# Single edits to an antibody Fv against an Agrococcus DivIVA domain-containing protein

The target is a DivIVA domain-containing protein from Agrococcus.

Target sequence: MLTADDVISARFATTRFGPGYDMDAVDDFLDRVARTLRAYAEHDGDGIELLAADIPAQRFSVTTFREGYAQLEVDDFLDRAETALRALEAAALRGPAGA

Starting Fv, numbered sequentially along each chain: VH: QVQLVQSGAEVKKPGASVKVSCKAFGYTLTFGLMHWVRQAPGQGLEWVGWIFLKGDRTNYAQKFQGRVTMTRDTSISTAYMELSRLRSDDTAVYYCARTDLLDPNREIWGQGTMVTVSS VL: DIQMTQSPSSVSASVGDRVTIACRASESIDDFLNWYQQRPGKAPQLLIYAASNLVSGVPSRFSGSGSGTDFTLTINSLQPEDFATYYCQQYDGFTLTFGGGTKLEIK

Predicted starting complex, target first:
């Protein structure tokens, strides 16, 4: 399953002179994904910043006159992140074990 | 220690809107889900929707889509539910309830707000 | 939407009795089911989550069971403070639906 460290280590091809996703916007969103994955790993409900449904709802501006991230690579990575968050949400709904 | 205190009772005419507030005391309203649940006199509980308090995502029951808006203002630790185009069958007590995504023992309910809609 | 059917709608029982309340979901909800108690004039309180787990401080005379579509709440050795209405509530997928409620009257 995708981890916070996987998100922090993620790298995407960049577009030199063609359209891509705004790199700052993607980086900021992925930081929220990483912090959320870490919050689940540390059992810290207060640190959860995103729901899985926020991932397909996220929109990034597309660069026209500057370098951006390759859209397909970002989209594929975010699909993995959504899958991980949905699995964590389902496990959380079952409640804490042995409480 | 921690409590949710809701705004006072409201009397409205059909076609009006109502905005109910839910203020948290004891810490900042910045995590979990805030649910809104209503109960018509002598009737059961009906879920209206929730807002994710860390972000802006909302999820409304299909019955209320297009008539309800849920918001929050973290600077004053207050969540709001606004219901528009009121009709007499919207007469109910409206509760706010905060849930923790990981710990059901942290669930807290407000005292309820009576909204009466009469011609 | 998932519909929750609760039975009976009301029950009268004596102190010390065992009471069982049933709840049925229109489709499988695994064990994503809560039980709430609502005393007259008060907000609901969560008793049981994930079908069978007691919330902290809930007396052990309360228990829940079931999975899939069929669920029960059982109260052993009914006490006077148990006079209330009980609601089941599914929360599969973060969309919530309550049952119609069961009013428990003590006689």
């Amino acid at each position: 399953m995708l981890t916070a460290d996987d998100v922090i280590s993620a790298r995407f091809a960049t577009t030199r002179f063609g359209p891509g996703y705004d790199m700052d916007a993607v980086d900021d969103f992925l930081d929220r994904v990483a912090r959320t994955l870490r919050a689940y790993a540390e059992h810290d409900g207060d640190g959860i910043e995103l729901l899985a449904a926020d991932i397909p709802a996220q929109r990034f501006s597309v660069t026209t006159f500057r370098e951006g991230y390759a859209q397909l690579e970002v989209d594929d990575f975010l699909d993995r992140a959504e899958t991980a968050l949905r699995a964590l949400e389902a496990a959380a709904l079952r409640g804490p074990a042995g409480a | 220690q921690v409590q949710l205190v809701q705004s006072g009772a409201e009397v409205k005419k059909p076609g009006a809107s109502v905005k109910v507030s839910c203020k948290a005391f004891g810490y900042t309203l910045t995590f979990g889900l805030m649910h809104w649940v209503r109960q018509a006199p002598g009737q059961g509980l009906e879920w209206v929707g929730w807002i994710f308090l860390k972000g802006d995502r909302t999820n409304y029951a299909q019955k209320f889509q297009g008539r309800v808006t849920m918001t929050r203002d973290t600077s004053i630790s207050t969540a709001y539910m606004e219901l528009s185009r009121l009709r007499s069958d919207d007469t109910a007590v409206y509760y706010c309830a905060r849930t923790d995504l990981l710990d059901p023992n942290r669930e807290i309910w407000g005292q309820g707000t009576m909204v009466t809609v009469s011609s | 939407d998932i519909q929750m059917t609760q039975s009976p709608s009301s029950v009268s029982a004596s102190v010390g009795d065992r009471v069982t309340i049933a709840c049925r979901a229109s489709e499988s909800i695994d064990d994503f089911l809560n039980w709430y108690q609502q005393r007259p004039g008060k907000a609901p309180q969560l008793l049981i989550y994930a079908a069978s787990n007691l919330v902290s401080g809930v007396p052990s005379r309360f228990s829940g069971s079931g999975s899939g579509t069929d669920f029960t709440l059982t109260i052993n050795s009914l006490q006077p403070e148990d006079f209330a209405t009980y609601y089941c509530q599914q929360y599969d997928g973060f969309t919530l639906t309550f049952g119609g409620g069961t009013k428990l009257e003590i006689k």

Every structure described here, and every gain, loss or lack of change in binding, is estimated by computation rather than measured.

## VH tryptophan 50 to lysine

Changing VH tryptophan 50 to lysine greatly reduces predicted binding. The tryptophan lies against target Leu51, whereas the lysine variant cannot be placed reliably on the target. A flexible, charged side chain is probably a poor substitute for a broad ring beside leucine. The starting design remains the parent sequence.

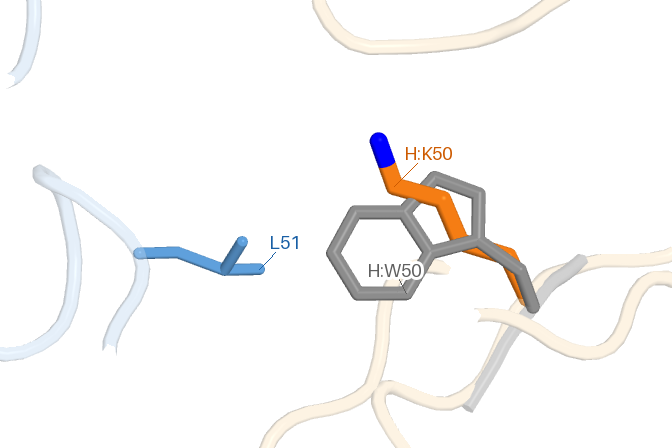
VH tryptophan 50 to lysine near target Leu51, with the variant overlaid on the parent's pose, the old side chain gray, the new one orange and the target blue. Throughout, dashed lines are the polar contacts of just the one model drawn; the text follows the consensus of the predictions, so the two can differ.

## VH leucine 102 to asparagine

With VH leucine 102 changed to asparagine, the Fv is predicted to bind much more weakly. This CDR-H3 leucine nestles among target Tyr40, His43, Asp44, Gly45 and Ile48, and the variant has no dependable binding geometry. Since asparagine is similar in size, its polarity is the likely problem. The edit is dropped.

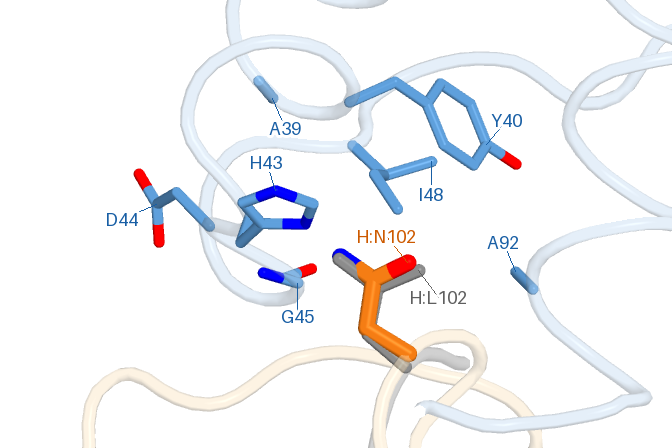
VH leucine 102 to asparagine among target residues including Tyr40, His43 and Ile48.

## VL tyrosine 49 to proline

Predicted binding is reduced by changing VL tyrosine 49 to proline. The framework tyrosine rests against target Gly95 and Pro96; proline keeps no consistent contact, and the Fv shifts on the target. Loss of the aromatic surface and a constrained backbone could both contribute. The parent sequence stands.

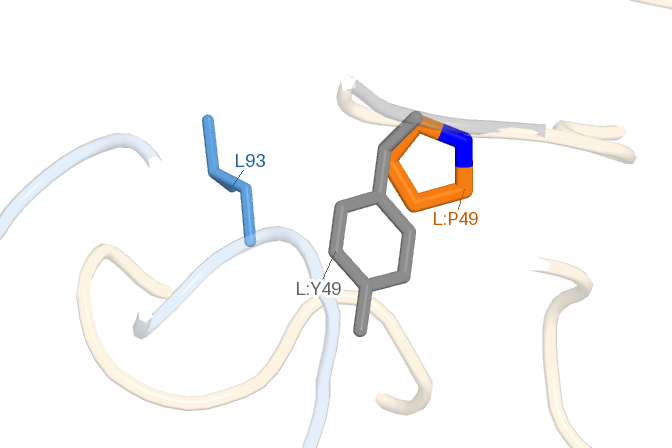
VL tyrosine 49 to proline with target Leu93, the parent overlaid on the new pose.

## VH leucine 102 to aspartate

This step, VH leucine 102 to aspartate, sharply reduces predicted binding and is discarded. The leucine's contacts around target Tyr40 and Ile48 give way to an uncertain complex. As with asparagine, a polar group seems unsuited to this patch, and target Asp44 may also repel the added charge.

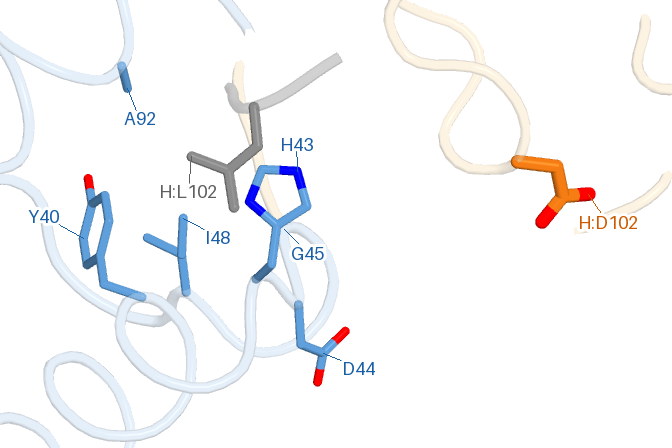
VH leucine 102 to aspartate, overlaid on the parent's pose, near target Tyr40, His43, Asp44 and Ile48.

## VH arginine 57 to lysine

Editing VH arginine 57 to lysine gives an Fv that is predicted to bind more weakly. In CDR-H2, the arginine lies against target Ala53 and Asp54, hydrogen bonding to the Ala53 backbone and forming a salt bridge with Asp54. Lysine keeps only the packing against Ala53, and new VL contacts with target Ala90 and Arg94 do not compensate. Charge alone appears insufficient without arginine's broad hydrogen-bonding group, and arginine stays.

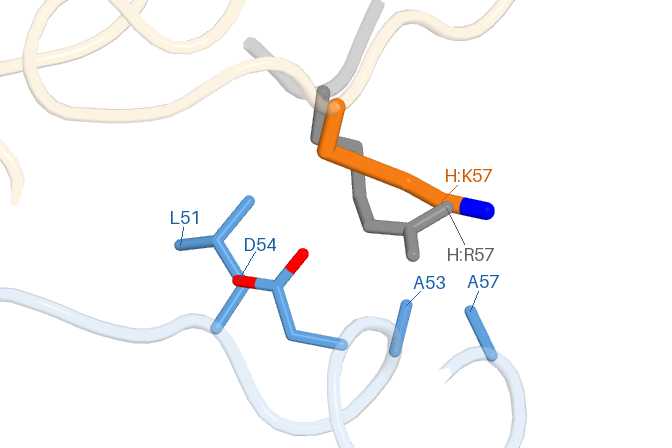
VH arginine 57 to lysine beside target Leu51, Ala53, Asp54 and Ala57.

## VH leucine 102 to isoleucine

Predicted binding is essentially unchanged by VH leucine 102 to isoleucine. Isoleucine still meets target Tyr40, His43, Gly45 and Ile48, losing only Asp44. Set beside the asparagine and aspartate results, this suggests that hydrophobic character matters more here than exact branching. The parent sequence keeps leucine.

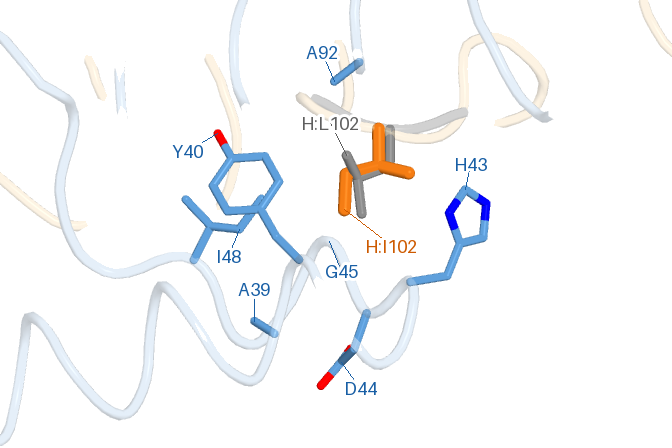
VH leucine 102 to isoleucine among target Tyr40, His43, Asp44, Gly45 and Ile48.

## VL aspartate 30 to isoleucine

Changing VL aspartate 30 to isoleucine leaves predicted binding about level. The CDR-L1 aspartate forms a salt bridge with target Arg94, which isoleucine only grazes. The bridge seems dispensable, perhaps because VL Asp31 also pairs with that arginine. The edit is not carried forward.

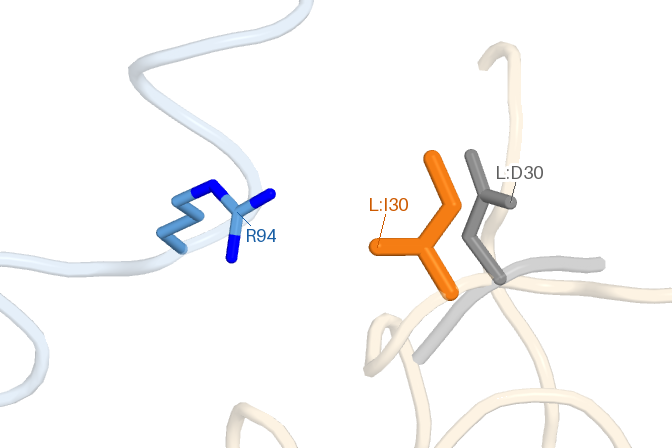
VL aspartate 30 to isoleucine next to target Arg94.

## VH phenylalanine 31 to serine

With VH phenylalanine 31 changed to serine, the Fv is predicted to bind more tightly. The CDR-H1 phenylalanine sets a nonpolar ring against target Asp46. Serine maintains contact and adds a hydrogen bond to that residue, so the gain plausibly comes from giving the carboxylate a polar partner. This variant becomes the parent sequence.

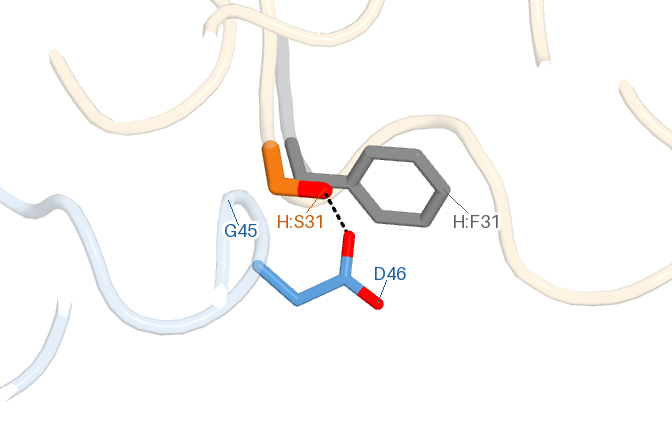
VH phenylalanine 31 to serine beside target Gly45 and Asp46.

## VH aspartate 100 to leucine

The next step, VH aspartate 100 to leucine, reduces predicted binding. The aspartate sits near the like charge of target Asp46, an apparent liability, while leucine makes no lasting target contact. However, the salt bridges from VH Arg98 and Arg106 to target Asp46 disappear, as does the contact of VL Tyr49 with target Gly95. A new hydrogen bond from VH Lys54 to the target Asp46 backbone does not make up the difference, and the edit is dropped.

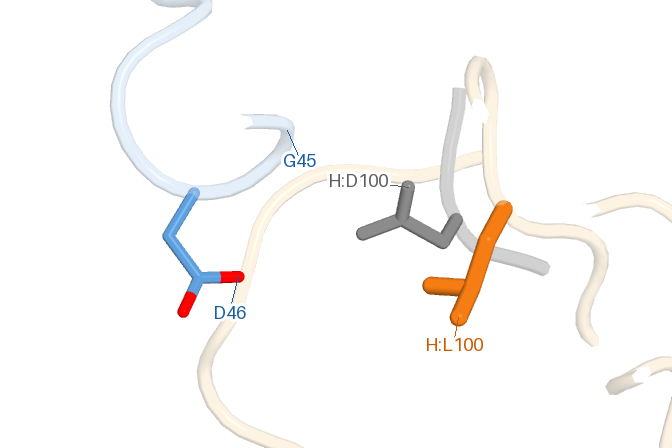
VH aspartate 100 to leucine near target Gly45 and Asp46.

## VH aspartate 100 to threonine

Predicted binding falls steeply on changing VH aspartate 100 to threonine. Threonine has no persistent target contact, and although VH Leu101 now reaches target Leu51, the same arginine salt bridges are lost. Both replacements suggest that the aspartate, which is retained, positions the CDR-H3 arginines. The contacts do not explain why threonine costs more than leucine.

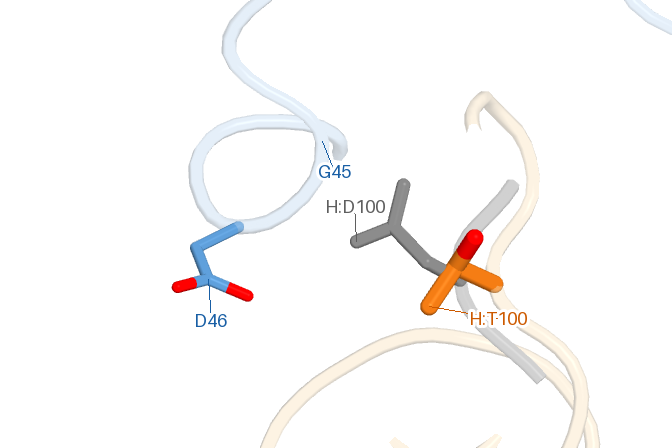
VH aspartate 100 to threonine near target Gly45 and Asp46.

## VH tryptophan 50 to phenylalanine

Editing VH tryptophan 50 to phenylalanine weakens predicted binding. Either ring contacts target Leu51, but VL Phe94 loses target Leu93, while VL Phe32 gains target Ala90 and VL Asn53 hydrogen bonds to the target Arg94 backbone. The larger indole may support the fit across both chains. Tryptophan remains in the parent sequence.

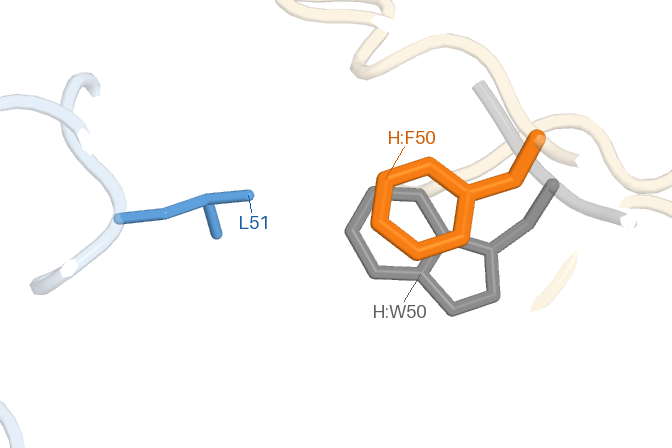
VH tryptophan 50 to phenylalanine beside target Leu51.

## VH arginine 57 to tyrosine

The Fv is predicted to bind more weakly after VH arginine 57 is changed to tyrosine. In the parent sequence, arginine touches target Leu51 as well as bonding to Ala53 and Asp54. Tyrosine merely brushes Asp54, and VH Phe52 loses contact with target Ile48. A neutral ring cannot replace the salt bridge, which probably contributes to the loss. The edit is set aside.

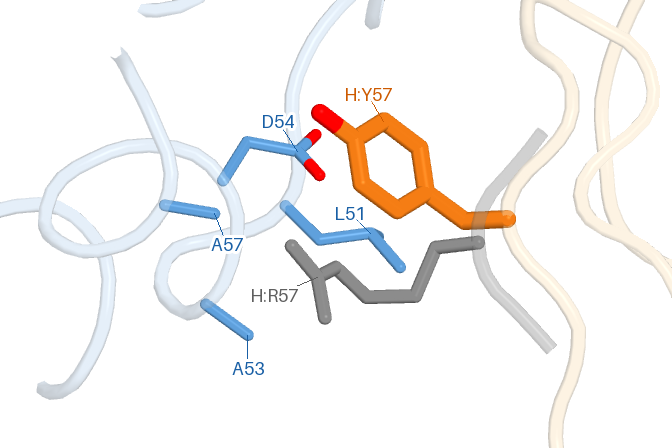
VH arginine 57 to tyrosine with target Leu51, Ala53, Asp54 and Ala57.

## VH phenylalanine 52 to isoleucine

Changing VH phenylalanine 52 to isoleucine causes a large drop in predicted binding. The CDR-H2 ring spans the target loop from Ile48 to Leu51, and no reliable complex emerges without it. A shorter, branched side chain presumably cannot cover this stretch, despite being hydrophobic. Phenylalanine is kept.

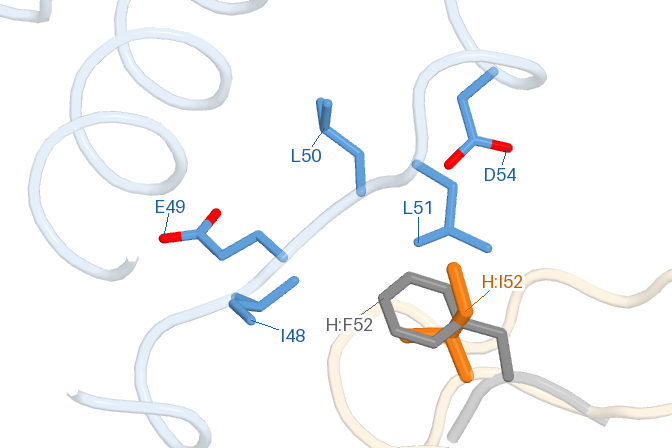
VH phenylalanine 52 to isoleucine along target Ile48, Glu49, Leu50 and Leu51.

## VH proline 104 to threonine

Predicted binding is reduced by VH proline 104 to threonine. Proline rests against target Gly95 and Pro96, whereas threonine touches target Leu93 and hydrogen bonds to the Ala92 backbone. VH Lys54 gains a hydrogen bond to the backbone of target Asp46, but VH Arg98, Asp100 and Arg106 all disengage from that residue. Proline's rigidity may hold CDR-H3 in the shape its salt bridges need. The parent sequence is unchanged.

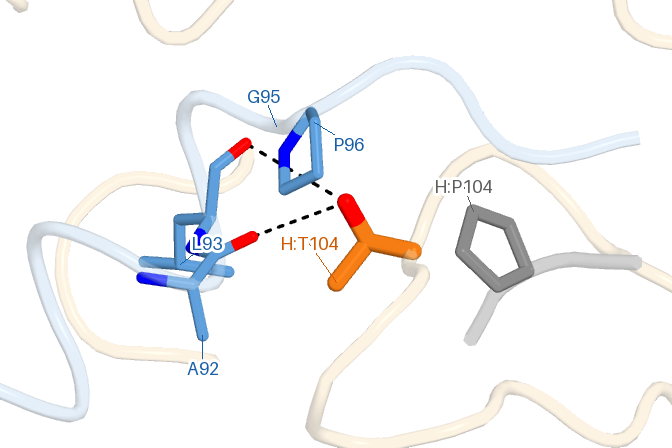
VH proline 104 to threonine near target Ala92, Leu93, Gly95 and Pro96.

## VL tyrosine 91 to tryptophan

This step, VL tyrosine 91 to tryptophan, improves predicted binding. The CDR-L3 tyrosine lies against target Leu93 and hydrogen bonds to its backbone. Tryptophan keeps only the packing, and VL Phe94 loses target Glu89 and Leu93. The larger ring may cover the leucine better, though the contacts alone do not account for the gain. The edit joins VH Ser31 in the parent sequence.

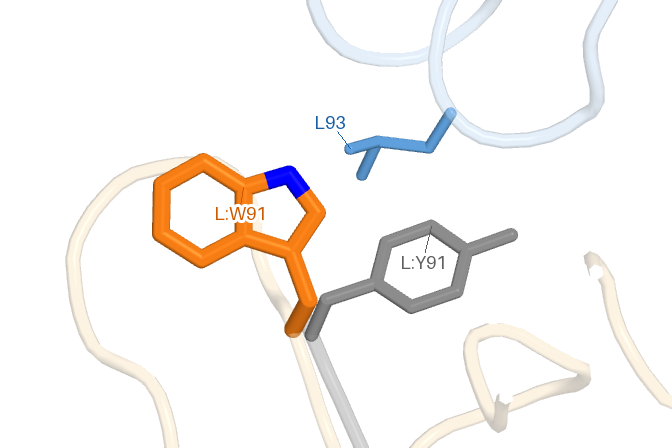
VL tyrosine 91 to tryptophan beside target Leu93.

## VL glycine 93 to asparagine

With VL glycine 93 changed to asparagine, the Fv is predicted to bind far more weakly. Glycine only skims target Leu93, and asparagine finds no stable target partner. Elsewhere, VH Arg57 loses packing against target Leu51 and Asp54, VH Ser31 switches its hydrogen bond from the target Ile48 backbone to Asp46, and VL Phe94 regains target Glu89. Glycine may permit a CDR-L3 conformation on which the wider fit depends. The edit is discarded.

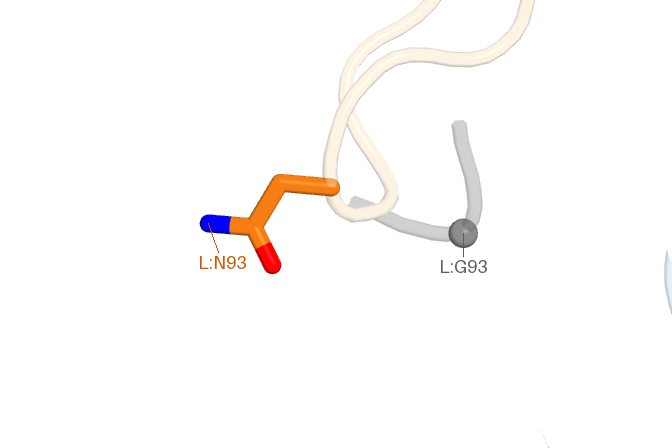
VL glycine 93 to asparagine, with the parent overlaid on the new pose and no target residue near enough to draw.

## VH threonine 30 to asparagine

Changing VH threonine 30 to asparagine has little effect on predicted binding. Threonine makes glancing contact with target Asp46, and asparagine makes none that persists. VH Ser31 again trades the target Ile48 backbone for Asp46, and VH Phe52 loses target Ile48. The position appears peripheral, and the edit is not adopted.

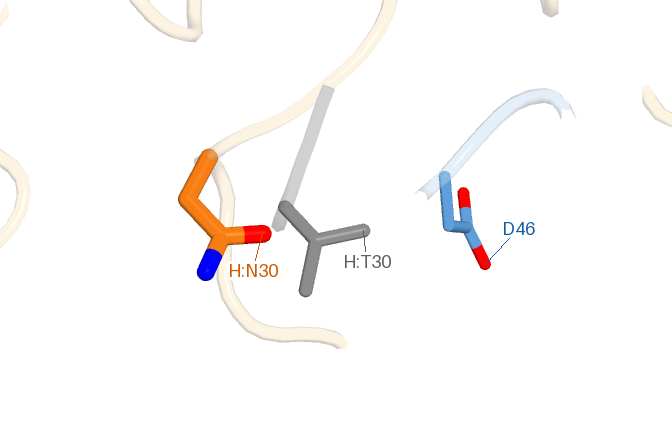
VH threonine 30 to asparagine near target Asp46.

## The resulting design

The best design carries VH phenylalanine 31 to serine and VL tyrosine 91 to tryptophan. It is predicted to bind much more tightly than the starting Fv, and its interface is modelled with confidence.

Final Fv: VH: QVQLVQSGAEVKKPGASVKVSCKAFGYTLTSGLMHWVRQAPGQGLEWVGWIFLKGDRTNYAQKFQGRVTMTRDTSISTAYMELSRLRSDDTAVYYCARTDLLDPNREIWGQGTMVTVSS VL: DIQMTQSPSSVSASVGDRVTIACRASESIDDFLNWYQQRPGKAPQLLIYAASNLVSGVPSRFSGSGSGTDFTLTINSLQPEDFATYYCQQWDGFTLTFGGGTKLEIK

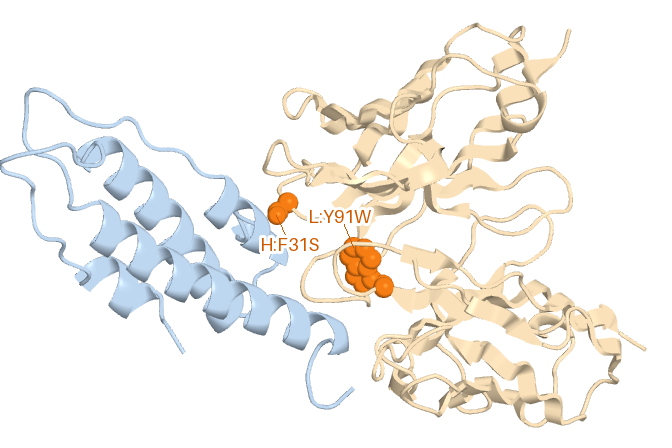
The final complex, with the target pale blue, the Fv pale orange, and the VH Ser31 and VL Trp91 side chains as orange spheres.

## What the predictions favor against this target

The predictions favor large aromatic rings at VH 50 and 52 against the target loop from Ile48 to Leu51, and leucine or isoleucine at VH 102 beside target Tyr40 and Ile48. Near the target's C-terminus, they favor tryptophan at VL 91 against Leu93 and retention of tyrosine at VL 49 against Arg94 to Pro96, although only proline is tested there.

Acidic target residues are best matched by specific polar partners: arginine at VH 57 for Asp54, and serine at VH 31 near Asp46, alongside the salt bridges from VH Arg98 and Arg106. VH 30 and VL 30 each tolerate the replacement tried.

The predictions argue against smaller side chains at VH 50 and 52, polar ones at VH 102, and lysine or tyrosine at VH 57. They also favor leaving VH Asp100, VH Pro104 and VL Gly93 in place, probably because these residues shape the binding loops, even where their direct contacts look minor or unfavorable.